Reading a designed interface: a minibinder on the toxin CcdB

The target is the toxin CcdB.

Target sequence: MNRFDVVRNGDSASQRRVPYLLIVQSELLADFPTHVVVPLIRQKGVGSTPASLLNPRFDIENETLVMFTQQLAGLPKRYLGKLVCNLEAQRNTIVRALDFLFDGI
Starting binder sequence: MSRKEEIEKDEKRQVKQLQYIGSQPSTLDKMSDGEILQLFEKIKEAGGEPSEILKERVKEIREELS

Modelled complex:
Amino acid sequence: MNRFDVVRNGDSASQRRVPYLLIVQSELLADFPTHVVVPLIRQKGVGSTPASLLNPRFDIENETLVMFTQQLAGLPKRYLGKLVCNLEAQRNTIVRALDFLFDGI
Amino acid sequence: MSRKEEIEKDEKRQVKQLQYIGSQPSTLDKMSDGEILQLFEKIKEAGGEPSEILKERVKEIREELS
């Protein structure tokens, strides 16, 4: 599991609402037992939420997904499904969203 | 930014992330007792402050083991 990997959500209770998870945990903490993830939610599922630095959009498997940074979560490895892609090329956008969550409203 | 400065900035982000997830009842409810204890210890090792919710969950776990 690498930082900025996009995986399928392995939690049967939430996988319809949250089809993907974005790994944001630093590789410096790769041995940590809980993975830090952000839900990727279909744009249709976020209603009228405007685009913002907090909620950037990414195209994944021919869909527009919204990084729902406010729901940053810790998940055990058993909740992480199949690797889909990696968003390292979008690193600055992802990191700015995380910084905004913690440093500004 | 030097490589050292970038590593330190990432470490600070990770402490904030750990503290944030440890403050979420919905996150803690998905974790085993062992995972909760490990999260608590990792936050302290990183120089962070565990949330009151996390502290209470750790206290409950430790009391059940005693």
């Amino acid at each position: 599991m690498n930082r900025f990997d996009v995986v399928r959500n392995g939690d049967s209770a939430s996988q319809r609402r949250v089809p993907y998870l974005l790994i944001v945990q630093s590789e410096l903490l790769a041995d940590f037992p809980t993975h830090v993830v952000v839900p990727l939610i279909r744009q249709k599922g976020v209603g009228s939420t405007p685009a913002s630095l907090l909620n950037p959009r990414f195209d994944i498997e021919n869909e527009t997904l919204v990084m729902f940074t406010q729901q940053l979560a810790g998940l055990p490895k058993r909740y992480l499904g199949k690797l889909v892609c990696n968003l390292e090329a979008q690193r600055n956008t992802i990191v700015r969203a995380l910084d905004f969550l913690f440093d500004g409203i | 930014m030097s490589r050292k400065e970038e590593i330190e900035k990432d470490e600070k982000r990770q402490v904030k992330q750990l503290q944030y997830i440890g403050s979420q009842p919905s996150t803690l409810d998905k974790m085993s007792d062992g995972e909760i204890l490990q999260l608590f210890e990792k936050i302290k090792e990183a120089g962070g402050e565990p949330s009151e919710i996390l502290k209470e969950r750790v206290k409950e776990i430790r009391e059940e083991l005693s």

Structures and outcomes here are all computed: a structure prediction model's score for the interface, not a laboratory assay, decides each label, so whether any design really binds is unknown.

1. The first design carries one replacement, p.Ile21Leu, in helix 1 of the binder. It is a poorer predicted binder than the parent sequence, meaning the best design so far, which here is the starting one. Ile21 touches Val36, Leu72, Ala73 and Gly74 of the target. With Leu21 the model settles on no reliable placement, so the new contacts cannot be read. The two side chains are equally large and greasy, so the difference in shape is a possible reason. Ile21 stays.

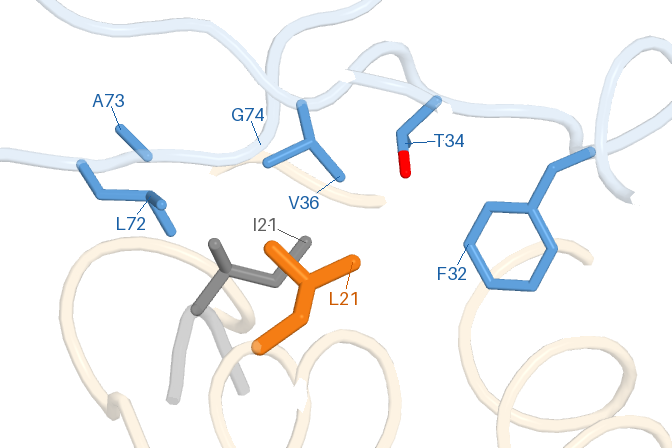
Binder replacement p.Ile21Leu, with the old side chain in gray, the new one in orange and target residues, including Val36, Leu72, Ala73 and Gly74, in blue. Throughout, dashed lines are the polar contacts of just the one model drawn; the text counts only contacts that most of the models share.

2. The next design has p.Asp10Glu, also in helix 1. Predicted affinity is essentially unchanged. Asp10 forms a salt bridge with the target's Arg3, and Glu10 forms it too; the only loss is a contact between the binder's Gln14 and Leu29 of the target. Both side chains are negatively charged, which probably explains why they are interchangeable here. The parent sequence keeps Asp10.

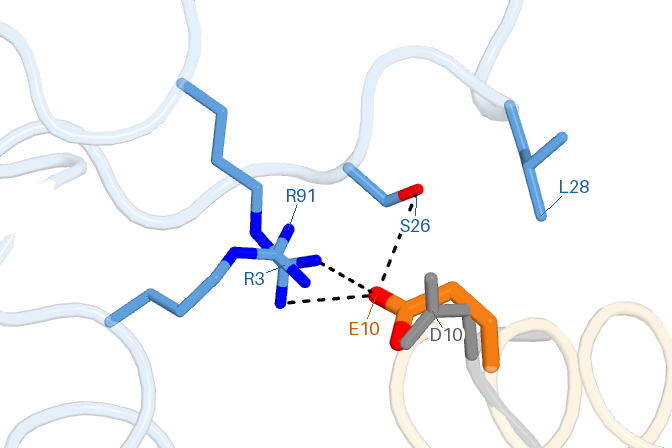
Binder replacement p.Asp10Glu, shown with target residues Arg3, Ser26, Leu28 and Arg91.

3. Helix 2 now receives p.Thr27Asp. Predicted affinity is higher, and Asp27 is carried forward. Thr27 only rests against Gly74 of the target. Asp27 instead touches Ala73, and its side chain hydrogen-bonds to the backbone of Gly74. That added polar link is a likely source of the gain, since this is the only replacement.

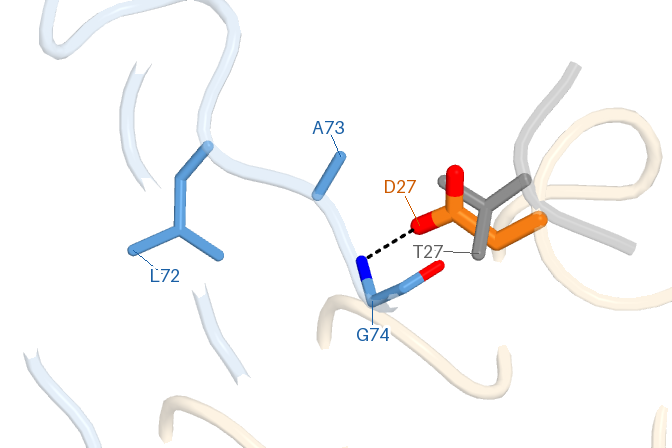
Binder replacement p.Thr27Asp, shown with target residues Leu72, Ala73 and Gly74.

4. Back in helix 1, the replacement is p.Gln14Tyr. This makes a poorer predicted binder. Gln14 hydrogen-bonds through its side chain to the backbone of Ser26 and touches Ser26 and Leu29 of the target; Tyr14 touches only Leu28. Elsewhere, Asp10 loses its salt bridge with Arg3, Tyr20 its hydrogen bond to the backbone of Gln70, and Lys42 its contact with Leu29. New contacts from Gln17 to the backbone of Val24 and from Met31 to Thr34 do not make up for this in the prediction. The bulk of tyrosine may be what fits poorly. Gln14 remains.

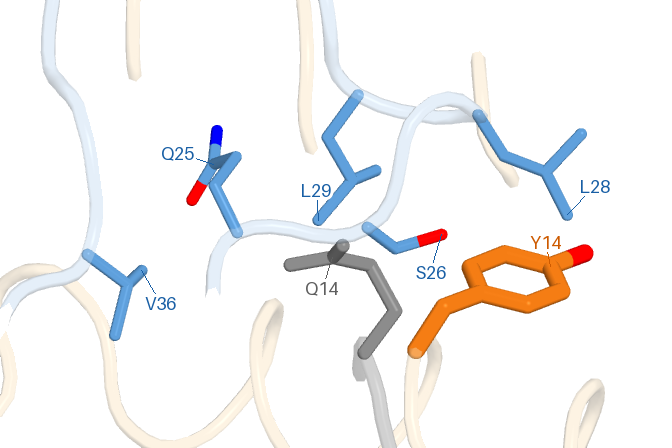
Binder replacement p.Gln14Tyr, shown with target residues Gln25, Ser26, Leu28, Leu29 and Val36.

5. In helix 3, the design carries p.Glu35Asp. Against the parent sequence, predicted affinity is lower. Glu35 pairs with the target's Arg78 and touches Pro33 and Pro76, while Asp35 keeps only Pro33. Nearby, Lys30 loses its backbone hydrogen bond to Arg78 and its contact with Tyr79, and Lys42 loses Leu29. The charge is the same but the side chain is shorter, so reach is the probable problem. Glu35 stays.

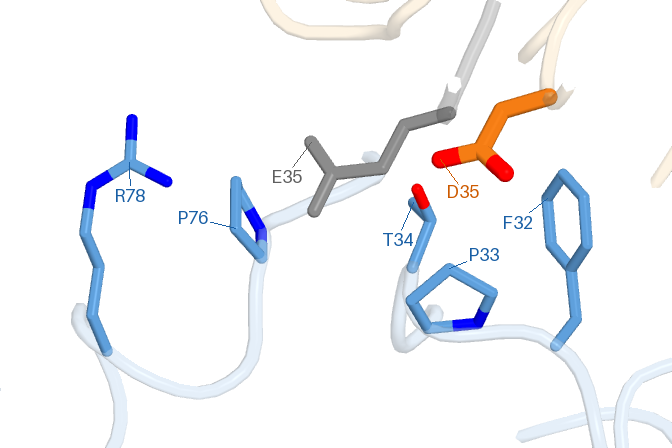
Binder replacement p.Glu35Asp, shown with target residues Phe32, Pro33, Thr34, Pro76 and Arg78.

6. Two replacements come together: p.Leu18Glu in helix 1 and p.Met31Ile in a loop. The pair is a far poorer predicted binder and is dropped. Leu18 lies against the target's Leu29, whereas Met31 makes only marginal contact with Thr34, Gly74, Pro76 and Arg78. Neither new residue is placed reliably. A charge beside a greasy leucine is a plausible fault, but this design cannot separate the two changes.

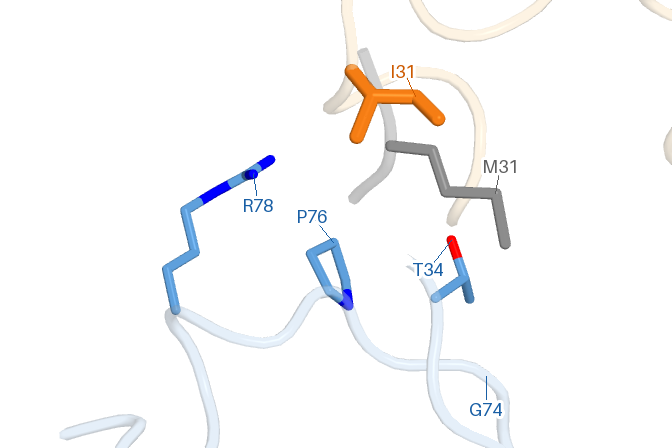
Binder replacement p.Met31Ile, laid onto the earlier design's pose, with target residues Thr34, Gly74, Pro76 and Arg78.

7. This design pairs p.Arg13Tyr in helix 1 with p.Gln38Tyr in helix 3. Predicted affinity is much lower, and neither is kept. Arg13 forms a salt bridge with the target's Asp99 and touches Val95; Gln38 touches Phe32 and Pro33. The model gives no dependable position for either tyrosine. Tyrosine cannot supply arginine's positive charge, which may contribute, though the two effects remain tangled.

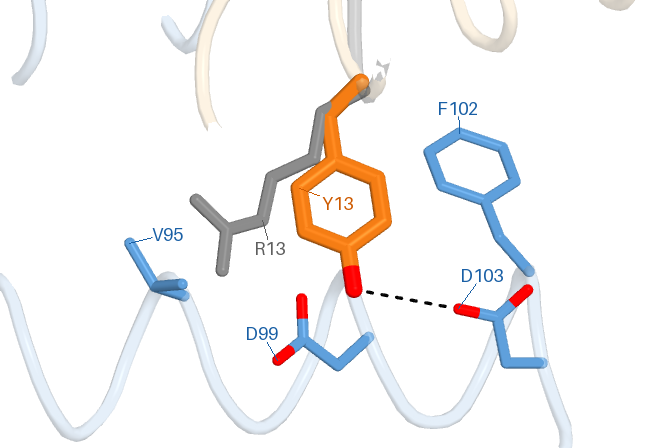
Binder replacement p.Arg13Tyr, shown with target residues Val95, Asp99, Phe102 and Asp103.

8. Here p.Glu11Arg in helix 1 joins p.Asp27Glu in helix 2. The result is a poorer predicted binder, so the parent sequence stands. Glu27 keeps both of Asp27's contacts, with Ala73 and with the backbone of Gly74. Arg11 has no lasting contact, whereas Glu11 touches Leu28 of the target. Farther away, Tyr20 loses its hydrogen bond to the backbone of Gln70, Ile21 loses Gly74, and the backbone of Lys30 loses Arg78; Gln17 gains a hydrogen bond to the backbone of Val24, and Tyr20 touches Leu101. The contacts do not show which replacement is responsible.

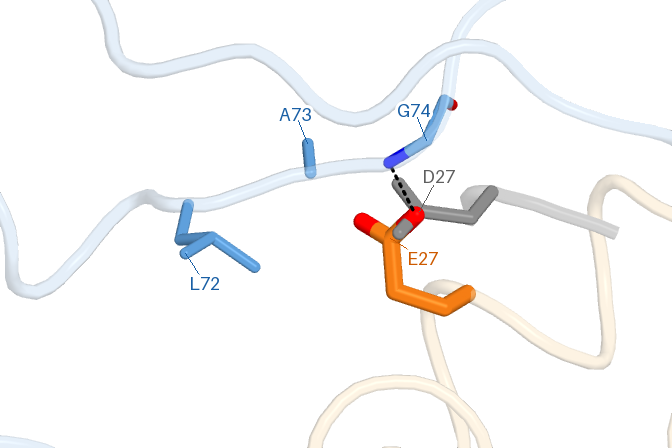
Binder replacement p.Asp27Glu, shown with target residues Leu72, Ala73 and Gly74.

9. The next pair is p.Ser2Thr, in the loop at the start of the chain, and p.Gln14Met in helix 1. Predicted affinity is much higher, and both are carried forward. Residue 2 has no steady target contact before or after. Met14 gives up the hydrogen bond to the backbone of Ser26 but still touches Ser26 and Leu29, and adds Leu28. Gln17 gains hydrogen bonds to the backbones of Val24 and Ser26 and a contact with Gln25, while Arg13 loses Val95 and Gln38 loses Pro33. A greasy side chain beside two leucines is a reasonable explanation, although the pair is not separated.

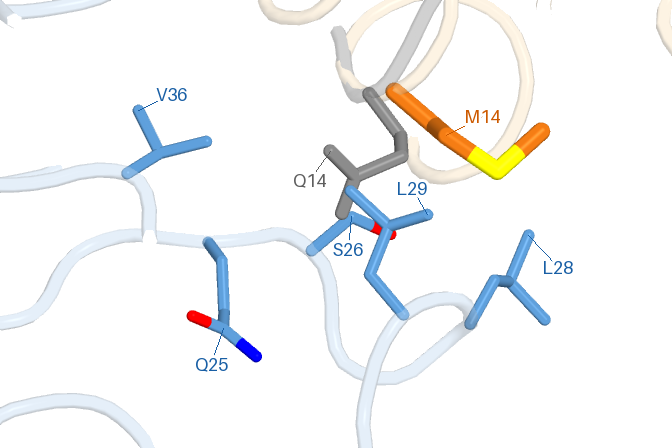
Binder replacement p.Gln14Met, shown with target residues Gln25, Ser26, Leu28, Leu29 and Val36.

10. Now p.Leu18Asn in helix 1 is combined with p.Leu39Trp in helix 3. It is a far poorer predicted binder than the parent sequence, which is retained. Leu18 touches the target's Leu29, and Leu39 only grazes Phe32. Neither replacement has a trustworthy modelled position. Polar asparagine may suit the greasy neighbor badly, but the tryptophan could equally be at fault.

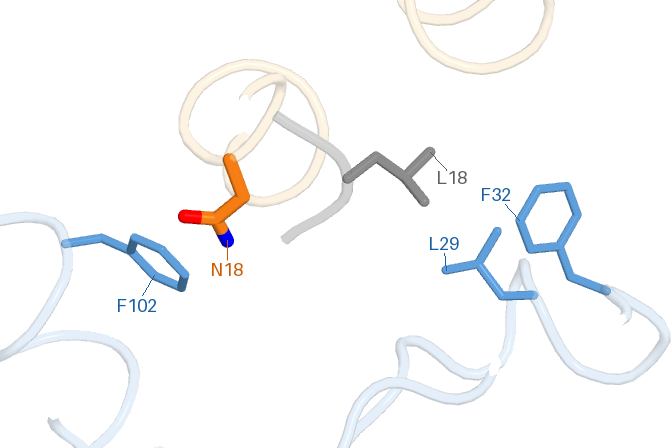
Binder replacement p.Leu18Asn, laid onto the earlier design's pose, with target residues Leu29, Phe32 and Phe102.

11. Two helix 1 positions change at once, p.Met14Asp and p.Tyr20Val. Predicted affinity falls sharply, and both are rejected. Met14 touches Ser26, Leu28 and Leu29 of the target. Tyr20 touches Leu72, Leu101 and Phe102, and its side chain hydrogen-bonds to the backbone of Gln70. The new residues cannot be located with confidence. Valine has no group able to make that hydrogen bond, a likely handicap, but the share of each change is unknown.

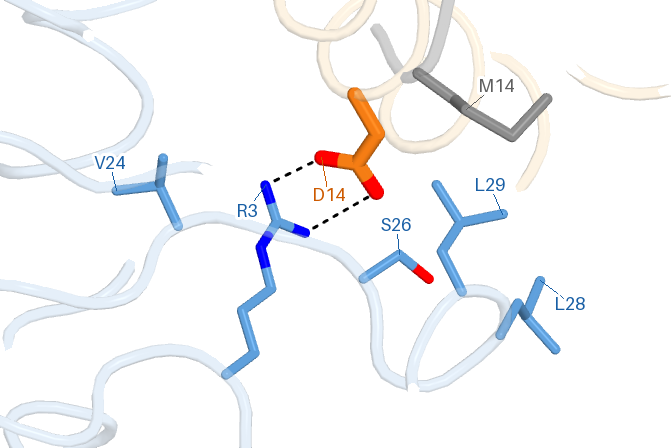
Binder replacement p.Met14Asp, shown with target residues Arg3, Val24, Ser26, Leu28 and Leu29.

12. A single replacement follows, p.Asp10Ile. This is a much poorer predicted binder, and Asp10 is retained. Asp10 pairs with the target's Arg3 and hydrogen-bonds to Ser26. The model offers no reliable placement for Ile10. An uncharged, greasy side chain cannot form a salt bridge, which probably accounts for much of the drop.

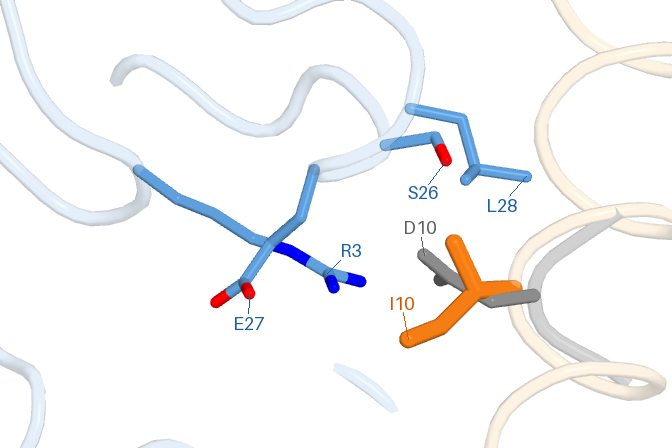
Binder replacement p.Asp10Ile, laid onto the earlier design's pose, with target residues Arg3, Ser26, Glu27 and Leu28.

13. Helix 1 next takes p.Met14Gln and p.Gln17Ile together. No real change in predicted affinity results, and the parent sequence stays as it is. Gln14 regains the hydrogen bond to the backbone of Ser26 but loses Leu28 and Leu29. Ile17 keeps Val36 and Phe102 while losing Gln25 and the hydrogen bonds to the backbones of Val24 and Ser26. New salt bridges join Lys9 to Asp99 and Asp10 to Arg91, but the binder's Arg13 now lies near the target's Arg3, two like charges. Asp10 loses Ser26, Glu11 loses Leu28, and Tyr20 loses the backbone of Gln70. Gains and losses may simply offset each other.

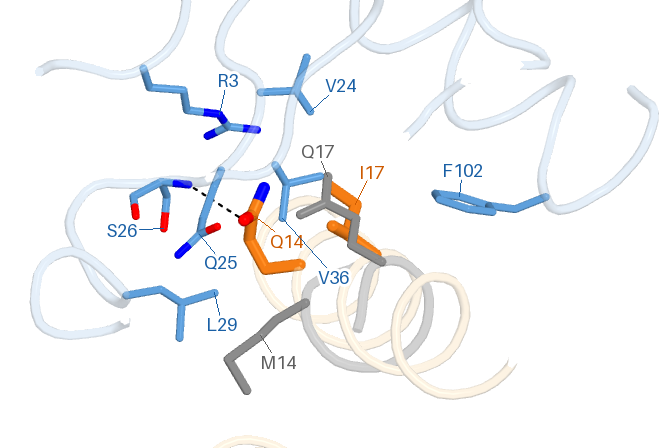
Binder replacements p.Gln17Ile and p.Met14Gln, shown with target residues Arg3, Val24, Gln25, Ser26, Leu29, Val36 and Phe102.

14. Another helix 1 pair is p.Glu11Lys with p.Gln17Tyr. Predicted affinity is higher, and both join the parent sequence. Lys11 touches Leu28 of the target, as Glu11 does. Tyr17 gives up Gln25 and the hydrogen bonds to the backbones of Val24 and Ser26, but keeps Val36 and Phe102 and adds Val24, Leu72 and Leu98. Arg13 regains Val95, Met14 reaches Gln25 and Leu18 reaches Phe32; Asp10 loses Ser26, Met14 loses Leu28 and Gln38 loses Phe32. A large aromatic ring among greasy residues is a likely advantage, though Lys11 may also contribute.

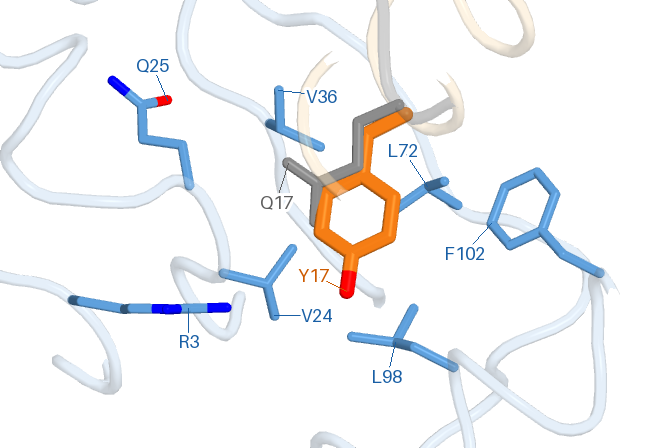
Binder replacement p.Gln17Tyr, shown with target residues Arg3, Val24, Gln25, Val36, Leu72, Leu98 and Phe102.

15. Helix 3 is changed again, by p.Glu35Tyr. The design is a far poorer predicted binder, and Glu35 stays. Tyr35 touches Thr34 but loses Pro33, Pro76 and the salt bridge with the target's Arg78. Lys30 loses its salt bridge with Asp11, its backbone hydrogen bond to Arg78 and its contact with Tyr79; Tyr20 gains Leu101. Losing the negative charge opposite Arg78 is the most likely reason.

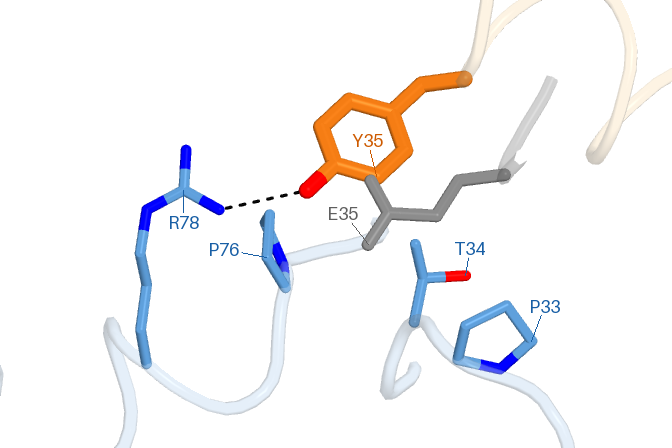
Binder replacement p.Glu35Tyr, shown with target residues Pro33, Thr34, Pro76 and Arg78.

16. The last design joins p.Asp10Ile and p.Tyr17Trp, both in helix 1. Predicted affinity is much lower, and neither is adopted. Trp17 touches the same five target residues as Tyr17: Val24, Val36, Leu72, Leu98 and Phe102. Ile10 makes only fleeting contact with Ser26 and Leu28, and the salt bridge with Arg3 is gone. Ile21 gains Val36, while Lys11 loses Leu28, Arg13 loses Val95 and Lys42 loses Leu29. Since p.Asp10Ile alone also scores far lower in an earlier parent sequence, the lost charge is the likelier cause; Trp17 is never tried by itself.

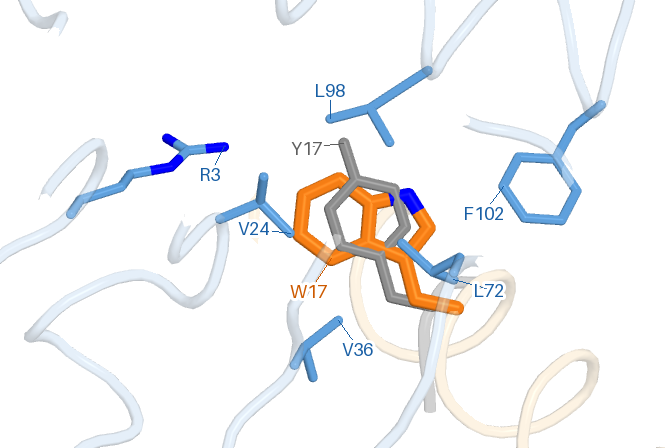
Binder replacement p.Tyr17Trp, shown with target residues Arg3, Val24, Val36, Leu72, Leu98 and Phe102.

The overall best is therefore the design from paragraph 14. It differs from the start by p.Ser2Thr, p.Glu11Lys, p.Gln14Met, p.Gln17Tyr and p.Thr27Asp, and is a far better predicted binder.

Final binder sequence: MTRKEEIEKDKKRMVKYLQYIGSQPSDLDKMSDGEILQLFEKIKEAGGEPSEILKERVKEIREELS

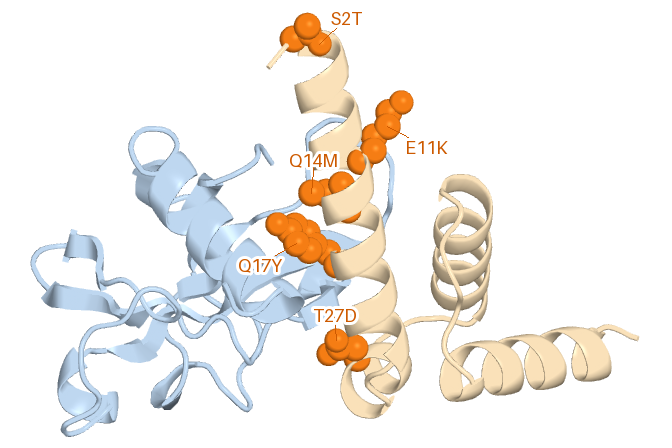
The whole final complex, with the target in pale blue, the binder in pale orange and the side chains that differ from the start as orange spheres.

What this target wants from a binder

The predictions favor a first helix that combines greasy contact with well-placed charge. Position 17 lies among Val24, Val36, Leu72, Leu98 and Phe102 of the target, and tyrosine appears to suit it, although it arrives together with Lys11. Position 14, near Ser26 and Leu29, seems to favor slim methionine over bulky tyrosine, with some doubt: methionine comes with Thr2, and glutamine does equally well when paired with Ile17. Isoleucine is preferred to leucine at position 21. Leu18 and Tyr20 are best left alone, though their replacements are tested only in pairs.

Charges should answer those on the target. Position 10 needs an acid opposite Arg3, and either aspartate or glutamate serves. Position 35 needs glutamate opposite Arg78, since both the shorter aspartate and the uncharged tyrosine do worse. Arg13 faces Asp99, and its one replacement, made in a pair, fares badly. Lys16 and Lys30 form salt bridges with Asp103 and Asp11, but neither is tested. In helix 2, aspartate at position 27 is favored over threonine for its link to the backbone of Gly74; glutamate keeps that link but is tried only alongside Arg11.

What to avoid, on these predictions, is removing the acids at positions 10 and 35. Placing polar or charged groups against the target's leucines also looks risky, though that evidence comes from paired changes. Keeping the same contacts is no guarantee of an equal prediction.